# Reshaping a minibinder against an SMI1/KNR4 family protein

The target was an SMI1/KNR4 family protein from Gammaproteobacteria. Its binding site combined a helical surface, where nonpolar and charged side chains sat side by side, with neighbouring loops rich in small residues.

Target sequence: MSWIDQVTFDNKEEPLTEAELEHAKGFLAKPLTENEIEALEDLCRVTGEIDFRSWELPDYILPNEYIDLLKYSRSGLLRKGEREFGFFGIEEIRDYYLRYMFPEYQPGAIPIGFNGGGVFYAYDLRNIELGAPIIAVSSGALDWEDSIVLGRTLEEVFSKKTNIEDEM

Starting minibinder, 70 residues long: RRIRYDHRDAKEVLKEAKSMSDDDAFDYLRDVMRNNPRPFIHDLAILARDSDDEKVFDLLIEAAEEIKNE

In silico complex, binder last:
């Protein structure tokens, strides 16, 4: 990942191993666990009923570039100028995906990090044959209409130094 | 710019609610819930549930029940 040399990498952690990555295959499509159901039920007590048991959880596959990033560090913070990306490990991706109700509000968007404020970086995996662009999603307004494309790859995203909120 | 209410705003709401009496916090959170879109209320609920302070999460539940019965 030559582009990683062009960014500041903070909070470097141990890489995910090949065994851990193999174990995590299909992690977005796994049935809801008892703990996940309890969390979603609790949240629905505040936000109103969502039929999360009816969610289709497609087997979205993270792009290879992200797998390579996890093999470098299981999570961390990337910075270039005013552009910040606190990227998620596997468990955090699934946790944010479910608890922010992405399957309900913005199907096909997979959150992979925060900008240090309230904007998600996410992959758009609706049409993987056509590519997997990275988008910016406001955590308070999950929808396709207000989301913007940041780039086709992480390298393209970090070809810029601007705060991603300036592009939204 | 089109940035909306976000994660930082949700943290601010929780901080304010923690500084209030229970009755004032209830009124405040109820108003927040009436005036904001559902995904923001999810963000708020997530942060409240993850905190060590169960007061705010319980108040969110109580406010949600009152709004539901209106």
């Amino acid at each position: 990942m030559s582009w990683i040399d062009q960014v500041t990498f903070d909070n470097k952690e141990e890489p995910l191993t090949e065994a851990e990555l193999e174990h995590a295959k299909g992690f977005l499509a796994k049935p809801l666990t008892e703990n996940e159901i309890e969390a979603l039920e609790d949240l629905c007590r505040v936000t109103g009923e969502i039929d999360f048991r009816s969610w289709e959880l497609p087997d979205y596959i993270l792009p290879n570039e992200y797998i390579d990033l996890l093999k470098y560090s299981r999570s961390g913070l990337l910075r270039k100028g005013e552009r910040e990306f606190g990227f998620f490990g596997i468990e955090e991706i699934r946790d944010y995906y479910l608890r922010y109700m992405f399957p309900e509000y913005q199907p096909g968007a997979i959150p992979i990090g925060f900008n240090g404020g309230g904007v998600f970086y996410a992959y758009d995996l609706r049409n993987i044959e056509l590519g997997a662009p990275i988008i910016a999603v406001s955590s308070g307004a999950l929808d396709w209409e207000d989301s913007i494309v940041l780039g086709r790859t992480l390298e393209e995203v970090f070809s810029k130094k601007t705060n991603i909120e300036d592009e939204m | 710019r089109r940035i909306r209410y976000d994660h930082r705003d949700a943290k601010e709401v929780l901080k304010e609610a923690k500084s209030m009496s229970d009755d004032d916090a209830f009124d405040y959170l109820r108003d927040v819930m009436r005036n904001n879109p559902r995904p923001f209320i999810h963000d708020l609920a997530i942060l409240a549930r993850d905190s060590d302070d169960e007061k705010v999460f319980d108040l969110l539940i109580e406010a949600a029940e009152e709004i539901k019965n209106e």

All structures and binding effects described here were computational predictions, with no experimental measurements behind them.

In the starting model, the binder's third and fourth helices lay against the target helix carrying Asp42 through Thr47. The third also reached target Arg99, Tyr100 and Tyr105, while the binder's N-terminal region met the target loops around Gly118 and Ser139. A script chose the mutations, and each was made on, and compared with, the current lead, meaning the best design so far.

## Trial 1: Arg49Lys

Swapping Arg49 for lysine in the binder's third helix was predicted to be harmless. Arginine had formed a salt bridge with target Asp42 and rested against both that residue and target Ala39. Lysine kept only the salt bridge, suggesting that a positive charge was enough here. The starting design remained the current lead.

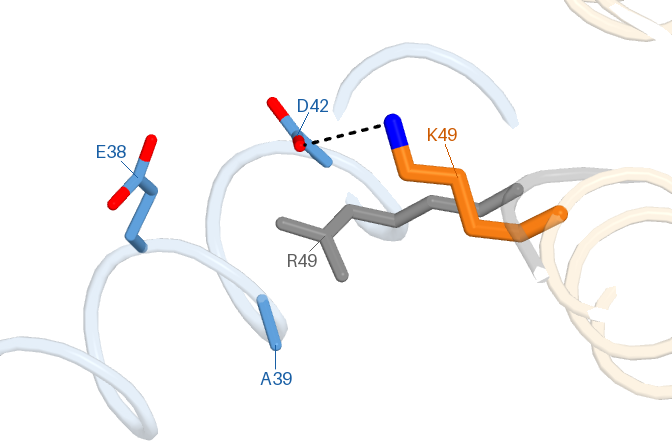
Arg49Lys beside target Glu38, Ala39 and Asp42, with the old side chain in gray, the new one in orange and target residues in blue. These views use one predicted model apiece and draw its polar contacts as dashes; only those that persist from model to model count as bonds in the text.

## Trial 2: Ile61Ala

With Ile61Ala, in the binder's fourth helix, predicted affinity increased. Both side chains touched target Arg45, so the extra bulk of isoleucine may have hindered the fit. Elsewhere, binder Tyr5 settled against target Gly140, binder Ile41 left target Thr47, and binder Arg49 came near the like-charged target Arg45. This design became the current lead, and Ala61 was carried forward.

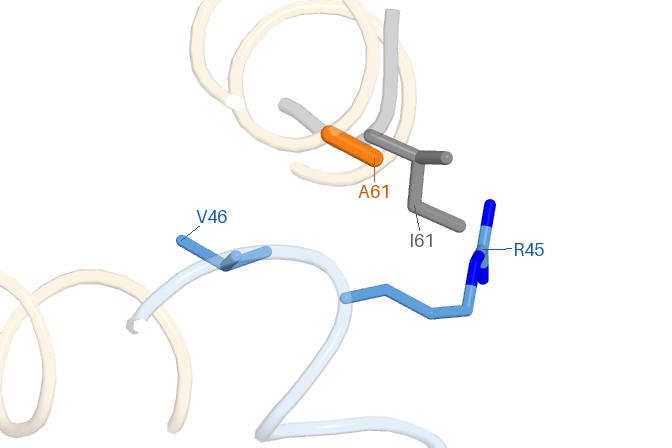
Ile61Ala with target Arg45 and Val46.

## Trial 3: His42Phe

The third-helix mutation His42Phe underperformed in silico and was dropped. Histidine had hydrogen-bonded to target Thr47 and the backbone of target Arg99. Phenylalanine still nestled among target Thr47, Tyr100 and Met101, but made neither bond, and a backbone hydrogen bond between binder Tyr5 and target Gly140 also disappeared. A large ring without polar atoms probably suited this partly polar pocket poorly.

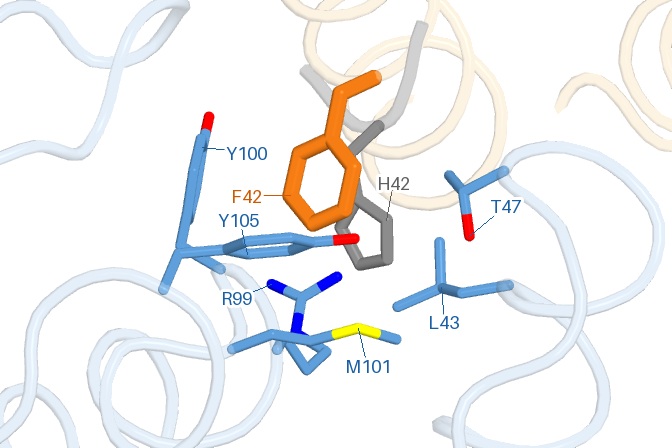
His42Phe among target Thr47, Arg99, Tyr100, Met101 and Tyr105.

## Trial 4: Ile46Thr

Computed binding went down with Ile46Thr, also in the third helix. Isoleucine had spanned target Leu43, Arg99 and Tyr100, whereas the smaller, more polar threonine reached only Tyr100. Binder Tyr5 also lost its hold on target Gly140. New contacts from binder Phe40 and His42 apparently could not make up for the lost nonpolar coverage, and isoleucine stayed.

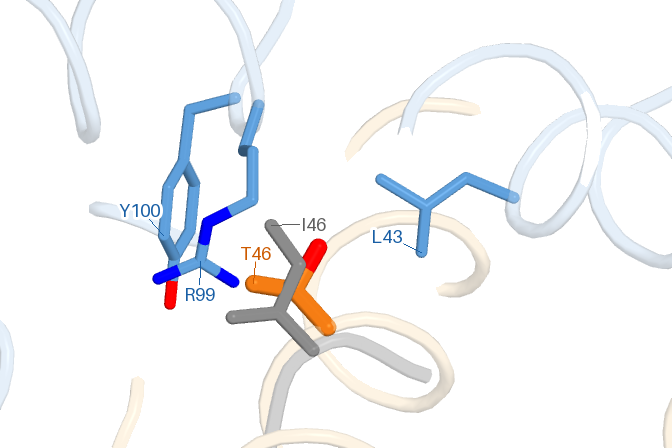
Ile46Thr next to target Leu43, Arg99 and Tyr100.

## Trial 5: Ala64Gly

Ala64Gly, in the fourth helix, left predicted affinity about the same. The alanine methyl group had leaned on target Val46, which glycine only grazed. Among several shifts elsewhere, binder Lys68 formed a salt bridge with target Glu49, possibly offsetting that small loss. The mutation was not kept.

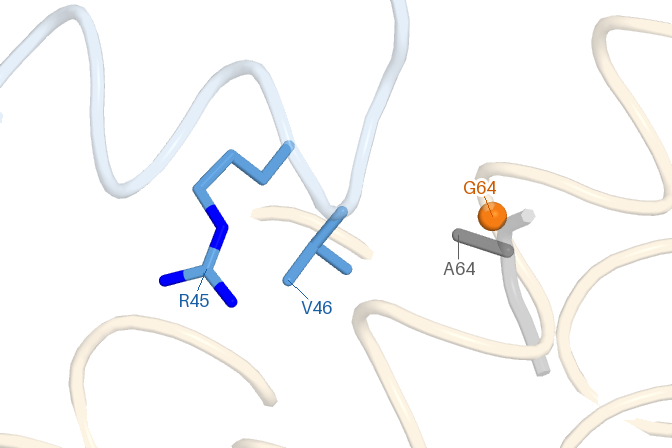
Ala64Gly near target Arg45 and Val46.

## Trial 6: Ala61Asn

Putting asparagine in place of binder Ala61 was predicted to be very harmful. Alanine had sat against target Arg45, but asparagine made only glancing contact with target Arg45 and Val46. An amide is costly to strip of water unless it finds hydrogen-bond partners. Together with the isoleucine comparison, this suggested a preference for a small nonpolar residue, and alanine was retained.

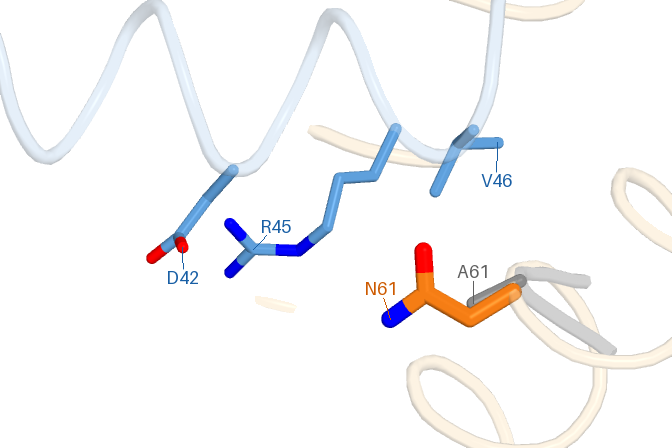
Ala61Asn with target Asp42, Arg45 and Val46.

## Trial 7: Arg49Leu

Predicted affinity decreased when binder Arg49 became leucine. The new side chain touched target Leu43 and removed a positive charge near target Arg45, but gave up the salt bridge to target Asp42. Some of the binder's N-terminal contacts went too. Since lysine had been tolerated, the missing charge was the likeliest cause. The current lead kept arginine.

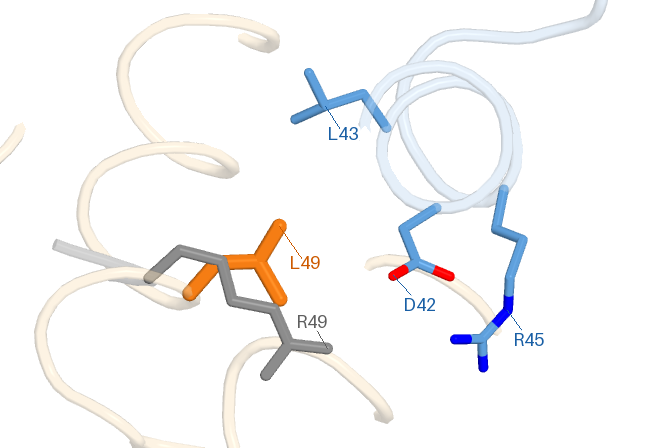
Arg49Leu alongside target Asp42, Leu43 and Arg45.

## Trial 8: Asp50Tyr

Asp50Tyr, in the third helix, was predicted to be harmful and was set aside. Aspartate had made a salt bridge with target Arg99, while tyrosine simply lay against it. Binder Arg8 gained a hydrogen bond to the backbone of target Gly117. The bulky ring may have been an awkward fit, though the contacts did not establish the cause.

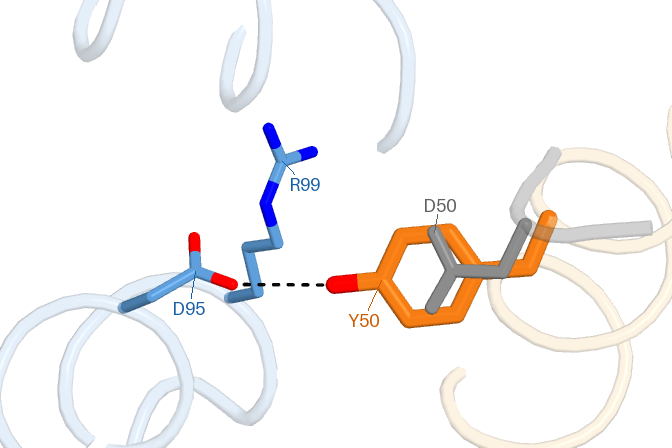
Asp50Tyr near target Asp95 and Arg99.

## Trial 9: Asp43Thr

Computed binding held roughly steady with Asp43Thr in the third helix. Aspartate had hydrogen-bonded to target Tyr100 and Ser139. Threonine still touched the tyrosine and bonded to the serine's backbone, so a negative charge appeared unnecessary. The current lead did not change.

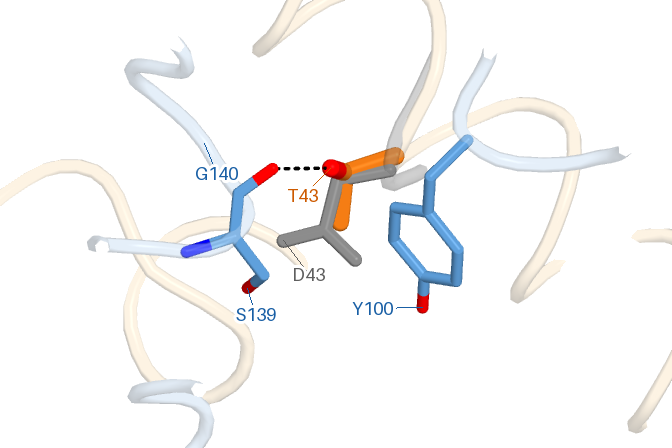
Asp43Thr beside target Tyr100, Ser139 and Gly140.

## Trial 10: Asp43Asn

At the same binder position, Asp43Asn was predicted to be harmless. Asparagine, similar in shape to aspartate but uncharged, preserved the hydrogen bonds to target Tyr100 and Ser139 and also touched target Gly140. Polar contacts again seemed to matter more than charge. With no clear gain, aspartate stayed.

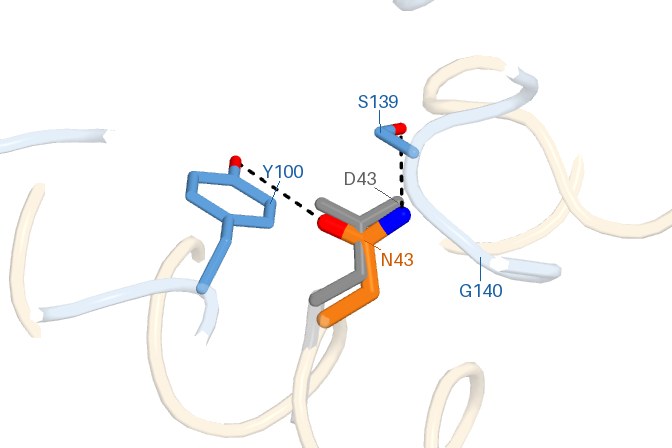
Asp43Asn with target Tyr100, Ser139 and Gly140.

## Trial 11: Arg4Phe

Arg4Phe, in the binder's N-terminal loop, performed about as well as the current lead in silico and was not adopted. Arginine had touched target Met168, whereas phenylalanine found no consistent partner. That peripheral contact probably contributed little.

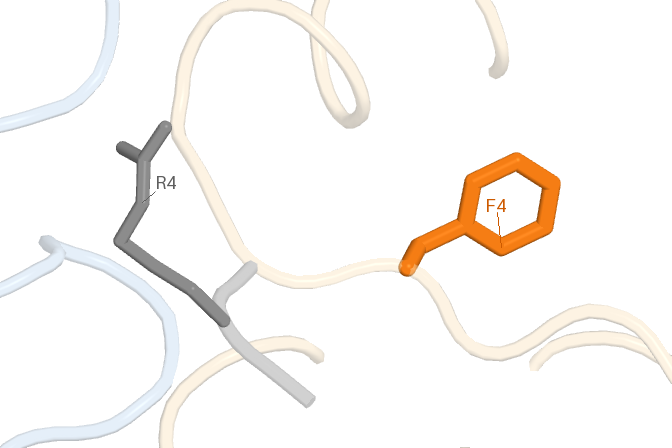
Arg4Phe with the old binder overlaid on the new pose and no target residue near enough to draw.

## Trial 12: Ala45Asn

After Ala45Asn in the third helix, computed binding went down sharply. Asparagine kept alanine's contact with target Val46 and even added a hydrogen bond to the backbone of target Leu43. However, binder Phe57 lost contact with target Val46, as did binder Ala61 with target Arg45. The larger side chain may have wedged the fourth helix away from the target, and it was discarded.

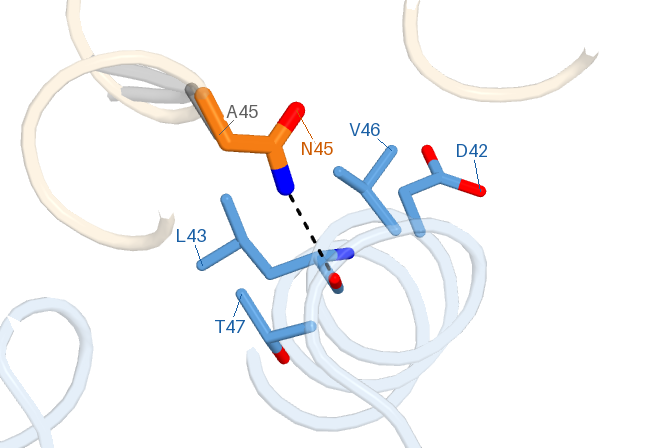
Ala45Asn among target Asp42, Leu43, Val46 and Thr47.

## Trial 13: Leu60Glu

The fourth-helix mutation Leu60Glu underperformed by a wide margin in silico. Both residues touched target Val46, so the contacts alone did not explain the drop. Plausibly, a charged carboxylate was costly to bury beside a nonpolar valine. Leucine remained in place.

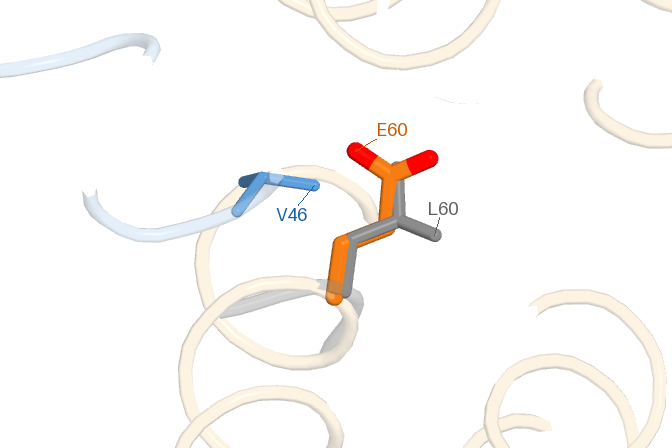
Leu60Glu next to target Val46.

## Trial 14: Ala45Ser

Changing binder Ala45 to serine made little difference to predicted affinity. Serine rested on target Val46 as alanine had, and the fourth helix kept its contacts, although binder Tyr5 no longer leaned on target Gly140. Compared with asparagine, this pointed to size as the main constraint. The current lead kept alanine.

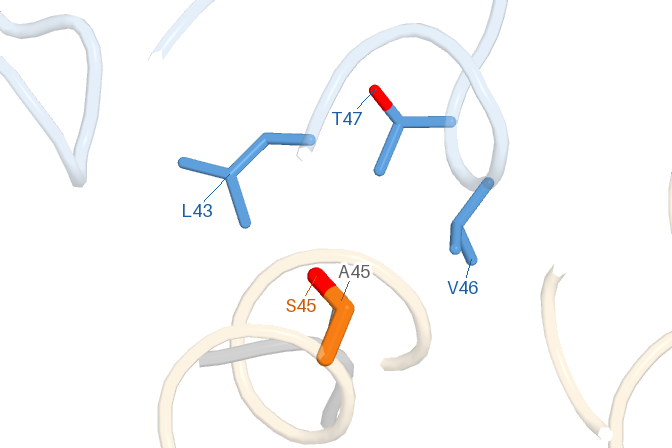
Ala45Ser beside target Leu43, Val46 and Thr47.

## Trial 15: His42Thr

His42Thr, in the third helix, was predicted to be very helpful. Threonine kept contact with target Thr47, Tyr100 and Met101. It gave up histidine's hydrogen bonds to target Thr47 and Arg99, and instead touched and hydrogen-bonded to target Tyr105.

Nearby, binder Pro39, Phe40 and Ile41 gained contacts with target Leu142, Gly140 and Val46, respectively. A compact side chain able to hydrogen-bond may have let this whole helical turn settle in, and phenylalanine had offered neither property. This design became the current lead.

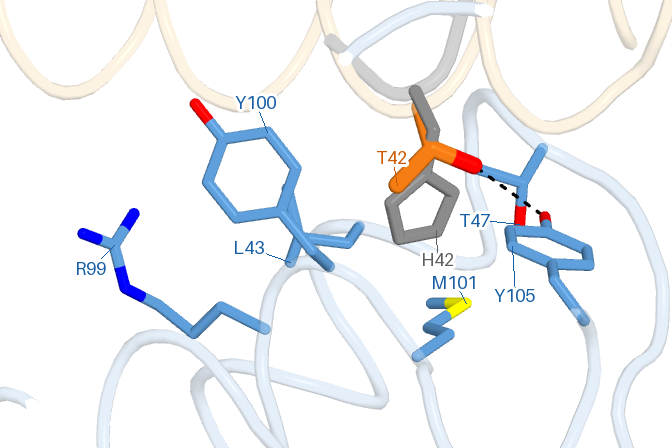
His42Thr among target Thr47, Arg99, Tyr100, Met101 and Tyr105.

## Trial 16: Asp50Gln

With Asp50Gln in the third helix, computed binding was essentially unchanged, and the mutation was not carried forward. Glutamine lost the salt bridge to target Arg99 and only brushed that residue. The bridge therefore seemed dispensable, at least in this lead, hinting that tyrosine's earlier penalty came from its bulk or shape.

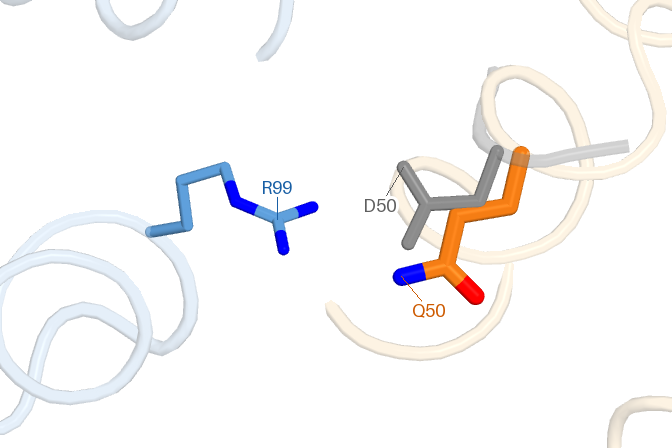
Asp50Gln near target Arg99.

## The final design

The best design carried Ile61Ala and His42Thr. It far outperformed the starting minibinder in silico, and its interface was predicted with confidence.

Final sequence: RRIRYDHRDAKEVLKEAKSMSDDDAFDYLRDVMRNNPRPFITDLAILARDSDDEKVFDLLAEAAEEIKNE

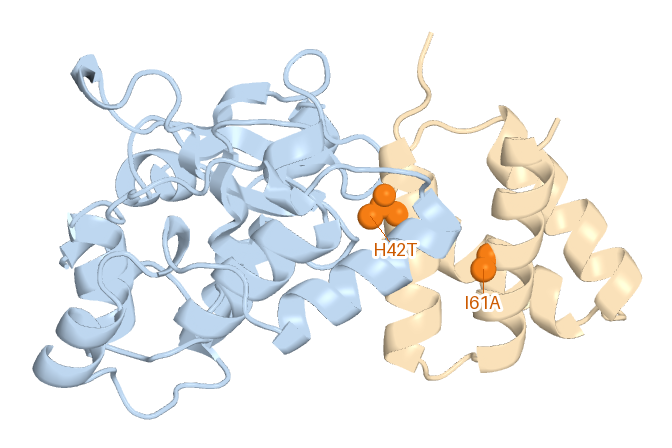
The final complex, with the target in pale blue, the binder in pale orange and the side chains changed by Ile61Ala and His42Thr as orange spheres.

## What this target wants from a binder

The predictions favored a close, mostly nonpolar fit around target Val46, supplied by the binder's third and fourth helices. On the binder, that meant a small residue at 45, hydrophobic leucine at 60 and alanine at 61. Toward target Tyr100 and Tyr105, they favored compact, hydrogen-bonding threonine at binder position 42, a polar residue at 43 and the nonpolar reach of isoleucine at 46. A positive charge at binder position 49 suited target Asp42, whereas the binder's charges at 4, 43 and 50 and its methyl group at 64 each appeared optional.

The binder changes to avoid, according to the predictions, were above all asparagine at 45 or 61 and glutamate at 60, followed by phenylalanine at 42, threonine at 46, leucine at 49 and tyrosine at 50.